# Shaping a nanobody against a Brucella DUF2513 protein

A phenylalanine near the end of the target chain stands out in this largely helical site, because both the framework and CDR3 of the starting nanobody gather around it. The target is a DUF2513 domain-containing protein from Brucella, possibly just one domain of it. All structures and binding outcomes here are computed predictions, and none comes from an experiment.

Target sequence: MKLEIDLMRDLLLHIEESASDPISSLTDIVIPSWSKEQIDYHVLQAQEAGFLQAHIDTMPMPEDPMRIEVHYEVMRLTFAGHEFLSAIRQPKHWKVIKSGAKGLGLASLSAIGSFAQAYAKSQIEKHFGVQI

Starting nanobody: EVQLVESGGGLVQAGGSLRLFCAASGFTVSDYMMAWLRQAPGKRREWVALIFISGITDYADSVKDRFTISRDNAKNTVSLQMNSLKPEDTAIYFCARIVDLEIALWGQGTQVTVSS

Computed backbone of the complex, before any changes:
Amino acid sequence: MKLEIDLMRDLLLHIEESASDPISSLTDIVIPSWSKEQIDYHVLQAQEAGFLQAHIDTMPMPEDPMRIEVHYEVMRLTFAGHEFLSAIRQPKHWKVIKSGAKGLGLASLSAIGSFAQAYAKSQIEKHFGVQI
Amino acid sequence: EVQLVESGGGLVQAGGSLRLFCAASGFTVSDYMMAWLRQAPGKRREWVALIFISGITDYADSVKDRFTISRDNAKNTVSLQMNSLKPEDTAIYFCARIVDLEIALWGQGTQVTVSS
């Protein structure tokens, strides 16, 4: 299963919009352009990168042990998740971050997150007209 | 309704210390990237310190290891501890809120003057 960074953005936006209650959690997330299997994989990737506060169980399917069933309860974005989302929310910034991550061959969400943070710093420095 | 107010500026001798404060109202500081900037007379405005939503901090090379940005979520403030002050640190210091990588709000600034 490949990391789809557009799905990751759609997923984080969905979680931010839907997380309104400290007791409630999200299960069985549906995003129209993406399959359940793709969404489940990206929930795992987002938690592994530290972007989600969630409980996730994985287990082999009884009839096909080579396939993995994913069960999750997503409570909220972490501070790191909100940070990443703030860098990628605007389409103009997202376009640059996607292009840069592809050009650098970044394949992990953690690496893309670090790149987005560096990009955010550079945009803030540029906005003030200050480089060393 | 949404505003930032800086305070704590003043006159200090070289080698001294000051702590600046930025009080936020109408929003929660931990929901945003926050920054300190400064502008010396006749100079371009420059960033000084940045605190990310995650709590990670970063600094301009000229102030690294001397200045510390922090936030107090209970008081809804951002602060800048400035140690080992130099005359070249003389400037008006501004607190800023950053939204989607753009400056969305600034304060009026607080003057810091470092005498030799």

Numbering is sequential along each chain and follows no antibody scheme. The phenylalanine is target F128, met by the binder's L37, W47, I103 and W106. CDR2 lies against target F79, H82, E83, Q117 and K121, while CDR3 reaches target residues including R89, H93 and I124. Each mutant is made from the best design so far, called the working design, and compared with it.

## 1. Positions 31, 53 and 56

What follows from D to T at position 31 in CDR1, with I to Q at position 53 and I to S at position 56 in CDR2?

The mutant is a better predicted binder and becomes the working design. T31 rests on target H82, whereas aspartate had no lasting partner. Q53 keeps the packing on target F79, H82 and E83, trading a backbone hydrogen bond to E83 for a hydrogen bond to S86. S56 hydrogen-bonds to target Q117, which isoleucine only grazed, and binder M33 now meets target I124. Neutral polar groups seem to suit this surface, though no replacement can be credited alone.

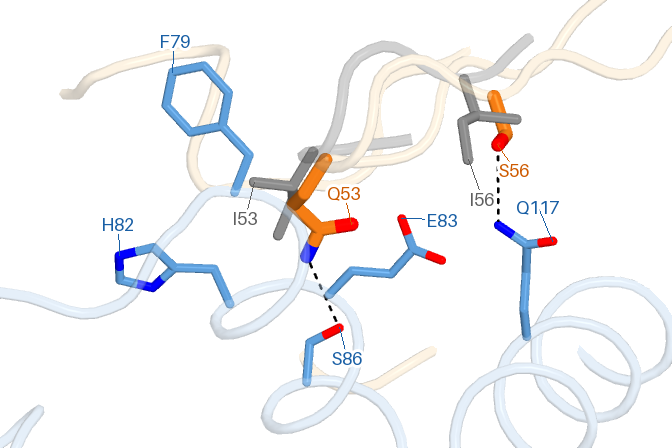
I to Q at position 53 and I to S at position 56, with old side chains gray, new ones orange, and target F79, H82, E83, S86 and Q117 blue. Throughout, dashed lines are the polar contacts of just the one model drawn; the text goes by what most predictions agree on, which may be fewer bonds.

## 2. Positions 30 and 56

How does the binder fare with S to L at both position 30 in CDR1 and position 56?

The calculation strongly disfavors the pair. S30 lay against target F79 and S56 bonded to target Q117, but the mutant cannot be placed reliably. Leucine has no hydroxyl to keep that hydrogen bond, which may be part of the cost.

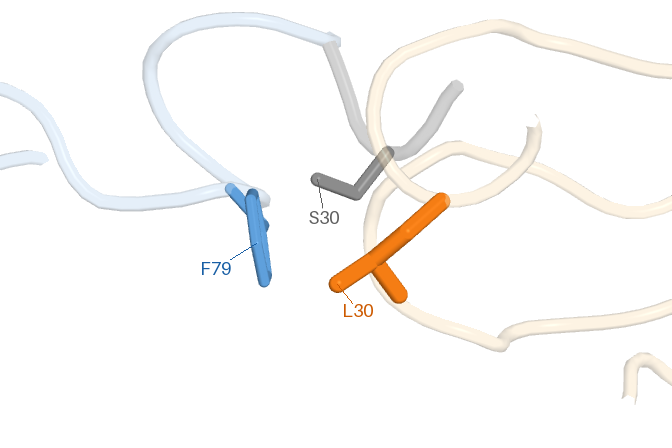
S to L at position 30, beside target F79.

## 3. Positions 31 and 103

What comes of T to S at position 31 with I to V at position 103 in CDR3?

Binding is predicted to weaken greatly, and no dependable complex emerges. Each replacement removes a carbon from a packing side chain: T31 touched target H82, and I103 touched target F128. Looser packing is plausible, but the two effects cannot be separated.

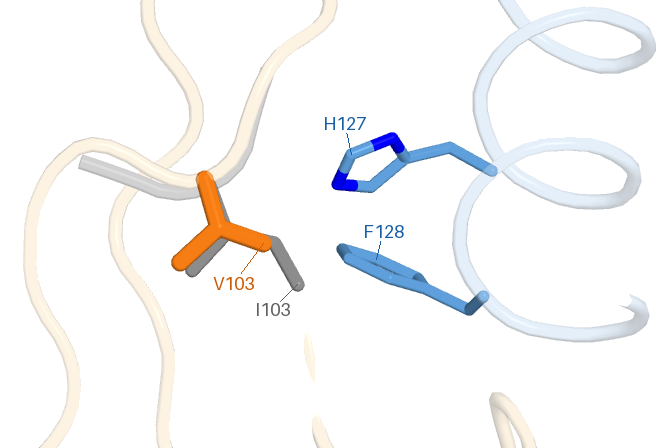
I to V at position 103, with target H127 and F128.

## 4. Positions 52 and 58

Within CDR2, what is the effect of F to W at position 52 and D to P at position 58?

This mutant is inferior by the score, and its placement is uncertain. F52 fitted against target E83, Q117 and K121, while D58 formed a salt bridge with target K121 near the like-charged E125. Tryptophan may be too bulky, or proline may distort the backbone as well as removing the bridge.

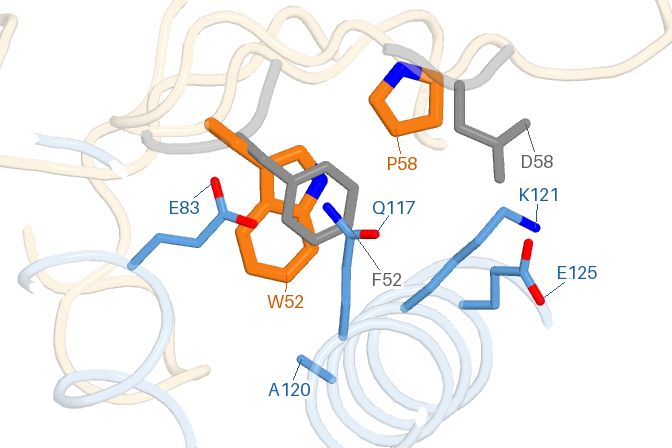
F to W at position 52 and D to P at position 58, among target E83, Q117, K121 and E125.

## 5. Positions 30 and 98

Does S to G at position 30, with I to F at position 98 in CDR3, help or hurt?

The calculation favors the pair, and both carry forward. F98 packs on target I124 as isoleucine did, perhaps covering it better with its broad ring. G30 only brushes target F79, where serine packed, and framework N73 now meets that ring, possibly because glycine leaves room. The gain comes despite lost packing on target E125 and A87 and a lost salt bridge from binder E102 to target K92.

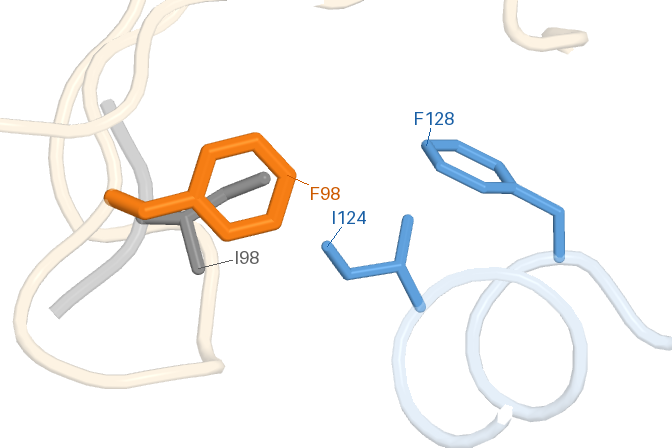
I to F at position 98, with target I124 and F128.

## 6. Positions 58 and 99

What happens with D to S at position 58 and V to E at position 99 in CDR3?

These replacements are predicted to strengthen binding, and both join the working design. By this stage D58 showed no salt bridge and still lay near the negative target E125. Neutral S58 rests on target K121 and probably relieves that repulsion. Neither valine nor glutamate at position 99 touches the target consistently, so contacts cannot explain any contribution there.

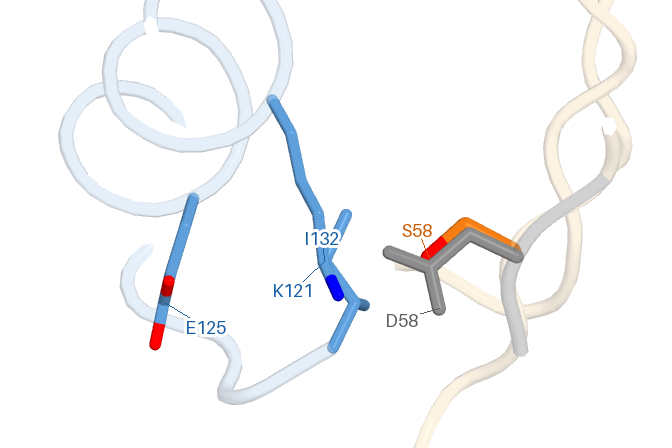
D to S at position 58, near target K121, E125 and I132.

## 7. Positions 30 and 98

How do G to V at position 30 and F to L at position 98 compare?

They give a far poorer predicted binder. L98 still meets target I124, but without an aromatic face. V30 presses on target F79, which loses binder T31 and N73, and T31 also leaves target H82. Valine may be displacing more useful contacts. The salt bridge to target K92 returns without rescuing the mutant.

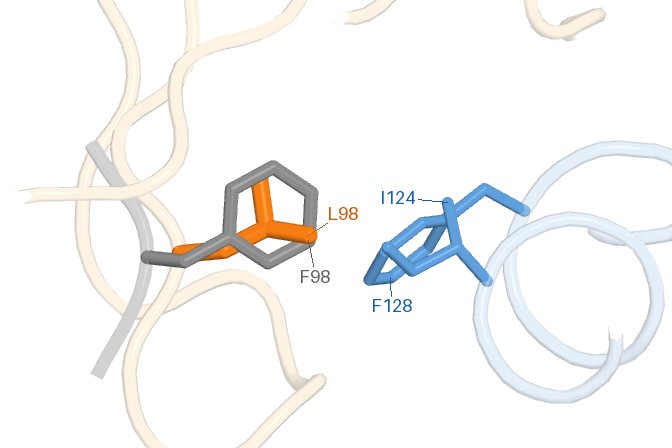
F to L at position 98, with target I124 and F128.

## 8. Positions 31, 58 and 103

What results from T to A at position 31, S to T at position 58 and I to A at position 103?

The combination is markedly inferior by the score. A31 keeps target H82 but loses F79, and A103 scarcely reaches target F128, where isoleucine packed. T58 meets target K121 as serine did. The two shortened side chains are the likelier cause, even though binder W47 and F98 make new contacts with target F128.

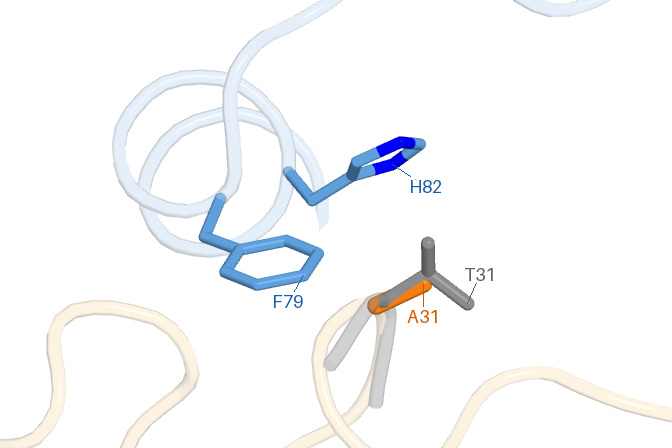
T to A at position 31, beside target F79 and H82.

## 9. Positions 33 and 103

Where does M to L at position 33 in CDR1 lead, together with I to V at position 103?

Predicted binding is about the same, and the working design stays. L33 preserves the packing on target I124, and V103 that on target F128, as might be expected of similar hydrophobic groups. Valine's acceptability here hints that serine at position 31 was the trouble in mutant 3, although the surrounding sequence differs.

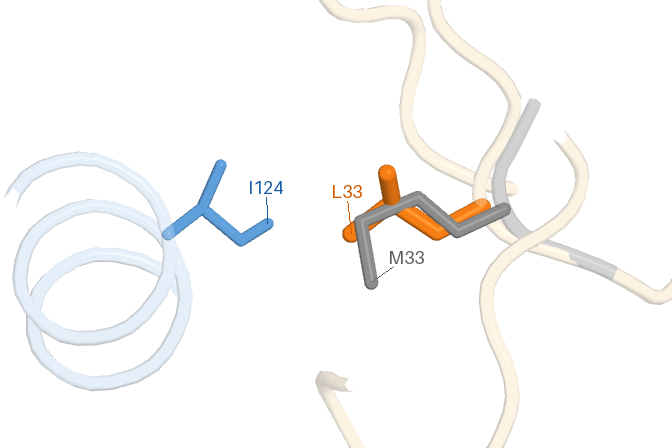
M to L at position 33, beside target I124.

## 10. Positions 30 and 56

What do G to S at position 30 and S to T at position 56 bring?

The result is a poorer predicted binder. T56 retains the hydrogen bond to target Q117 and adds packing there. S30 settles on target F79 while binder T31 and N73 lose it. This echoes valine and casts suspicion on position 30, without clearing the threonine.

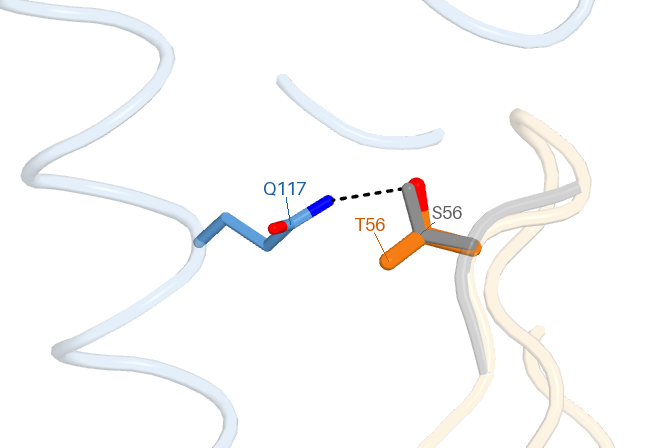
S to T at position 56, beside target Q117.

## 11. Positions 53 and 103

How is Q to E at position 53 received alongside I to V at position 103?

It is heavily disfavored by the calculation, which finds no convincing arrangement. Q53 lay on target F79, H82 and E83 and bonded to S86, while I103 lay on target F128. Since mutant 9 tolerates V103, glutamate is the stronger suspect: it would put a negative charge beside target E83.

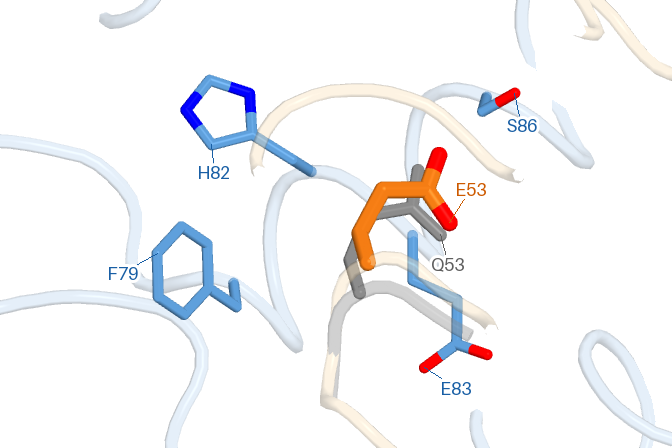
Q to E at position 53, with target F79, H82, E83 and S86.

## 12. Positions 30 and 54

What about G to Y at position 30 with S to I at position 54 in CDR2?

A large weakening of binding is predicted. I54 keeps the backbone hydrogen bond to target E83, but loses serine's additional bond to it and the contact with target A80. Setting hydrocarbon against an acidic residue is probably costly. Y30 packs on target F79 as binder T31 loses it, and binder F52 and S56 both let go of target Q117.

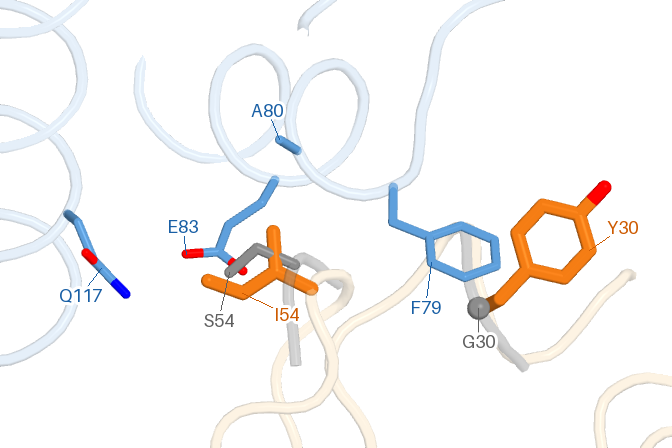
S to I at position 54 and G to Y at position 30, with target F79, A80, E83 and Q117.

## 13. Positions 58 and 98

Which way do S to I at position 58 and F to Q at position 98 move the prediction?

The mutant is far inferior by the score, with no trustworthy geometry. S58 rested on target K121 and F98 on target I124. The chemistry looks mismatched at both places, with a greasy group facing charged residues and a polar amide facing a hydrophobic one.

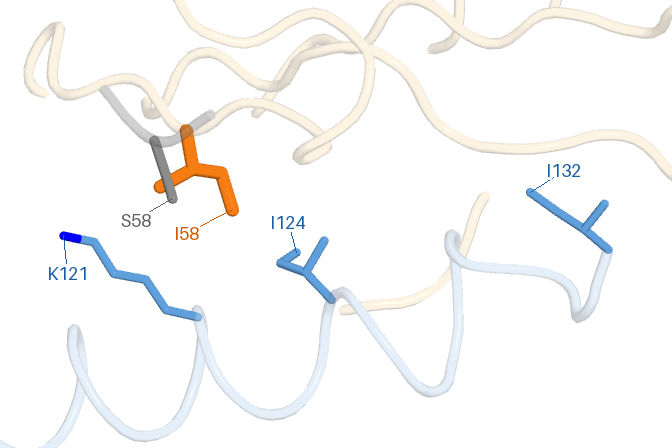
S to I at position 58, near target K121, I124 and I132.

## 14. Positions 30 and 58

What is the outcome of G to D at position 30 and S to L at position 58?

Together they make a much poorer predicted binder. D30 contacts target F79, and binder T31 and N73 again lose it. L58 lies on target E125 instead of K121, offering that acid no polar partner. Either change could be responsible.

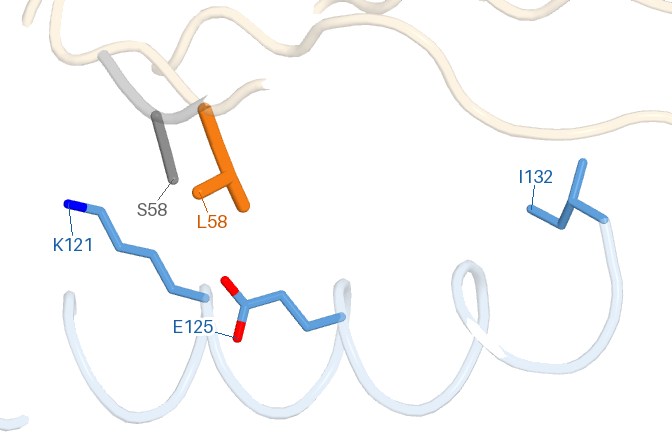
S to L at position 58, near target K121, E125 and I132.

## 15. Positions 50, 53 and 58

How does CDR2 take L to F at position 50, Q to L at position 53 and S to R at position 58?

The calculation sharply disfavors this set and leaves its contacts unresolved. Leucine cannot reproduce the hydrogen bond from Q53 to target S86. Phenylalanine may crowd target I124, where L50 packed, and arginine would bring positive charge toward serine's former partner, target K121.

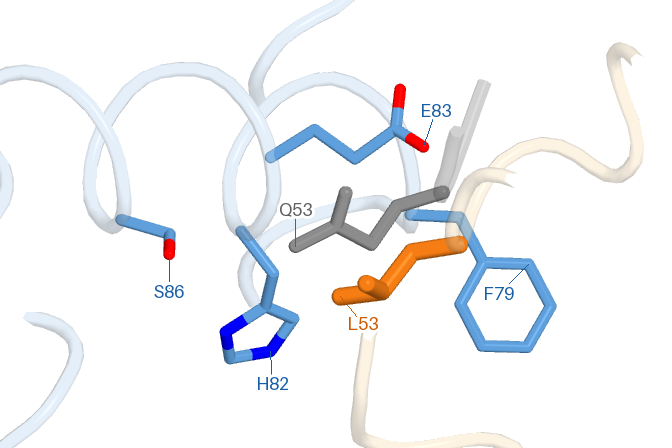
Q to L at position 53, with target F79, H82, E83 and S86.

## 16. Positions 54 and 56

What changes with S to K at position 54 and S to L at position 56?

Predicted binding weakens substantially, and no clear binding arrangement is found. The serines hydrogen-bonded to target E83 and Q117. Lysine could in principle pair with that glutamate, but it may be too long. L56 also appears in the disfavored mutant 2, so lysine need not be at fault.

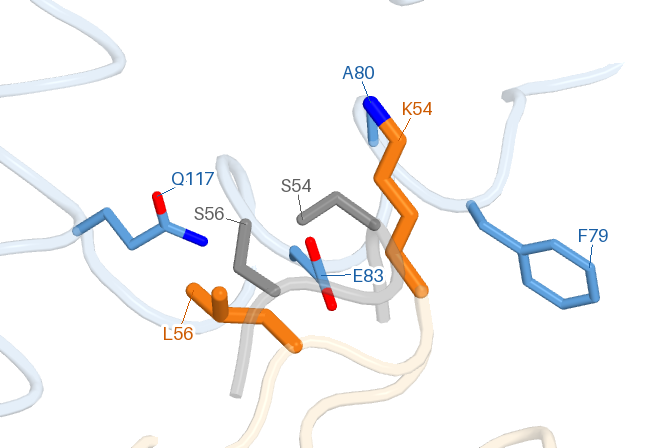
S to K at position 54 and S to L at position 56, with target F79, A80, E83 and Q117.

## 17. Positions 31, 50 and 58

How do T to W at position 31, L to S at position 50 and S to D at position 58 add up?

By the score, the mutant is greatly inferior. W31 touches target F79 and H82 just as threonine did. S50 hardly reaches target I124, where leucine packed, and D58 keeps target K121 but restores a negative charge near E125. Lost hydrophobic cover and renewed repulsion are reasonable explanations, though tryptophan's bulk may also matter.

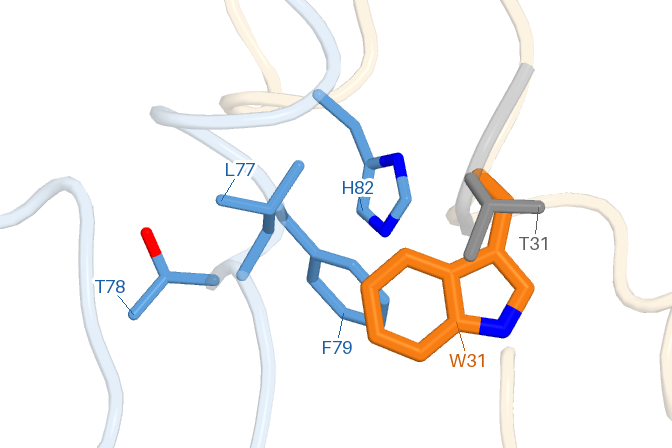
T to W at position 31, with target L77, T78, F79 and H82.

## 18. Positions 100 and 101

In CDR3, what follows from D to L at position 100 and L to I at position 101?

The pair is strongly disfavored by the calculation, and the nanobody's position becomes uncertain. D100 touched target S86, formed a salt bridge with R89 and hydrogen-bonded to Q90, and a leucine side chain can supply neither polar link. L101 nestled among target H93, Y119, A120 and Q123, where isoleucine, branching nearer the backbone, may fit less well.

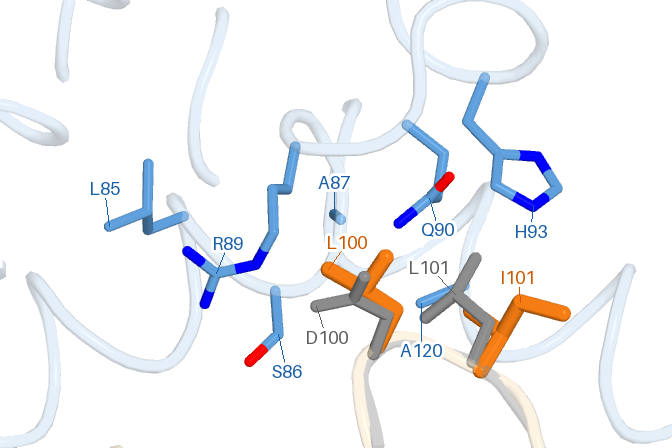
D to L at position 100 and L to I at position 101, overlaid on the working design's pose, with target S86, R89, Q90, H93 and A120.

## The resulting design

Mutant 6 is the best overall, a far better predicted binder than the start, with an interface modelled at moderate confidence. It carries G30, T31, Q53, S56, S58, F98 and E99.

Final sequence: EVQLVESGGGLVQAGGSLRLFCAASGFTVGTYMMAWLRQAPGKRREWVALIFQSGSTSYADSVKDRFTISRDNAKNTVSLQMNSLKPEDTAIYFCARFEDLEIALWGQGTQVTVSS

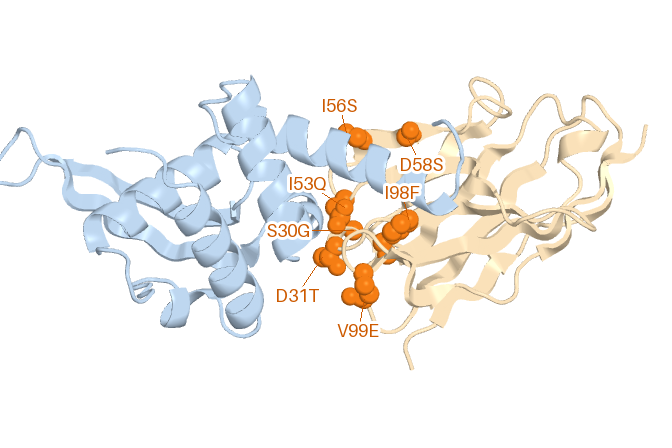
The whole final complex, with the target pale blue, the binder pale orange and side chains that differ from the start as orange spheres.

## What this target wants

Because every mutant combines replacements, preferences at single positions are inferences. The predictions favor hydrophobic cover over target I124 and F128. Binder M33, L50 and an aromatic F98 cover the first, and L37, W47 and I103 the second. Leucine at position 33 with valine at position 103 is tolerated, whereas mutants with tiny or polar residues at positions 50, 98 or 103 fare badly.

Along CDR2, the calculation favors neutral polar groups around F52: Q53 for target S86, S54 for target E83, S56 for target Q117 and S58 against target K121. In CDR1 it prefers glycine at position 30, apparently leaving target F79 to binder T31 and N73. In CDR3 it favors keeping the acidic D100 for target R89 and Q90, with L101 in the neighboring hollow.

The predictions argue against acids facing target E83 or E125, bulky side chains at positions 54, 56 and 58, and added bulk at position 30. They also discourage chasing contacts for their own sake, since the salt bridge to target K92 reappears in several poorer predicted binders.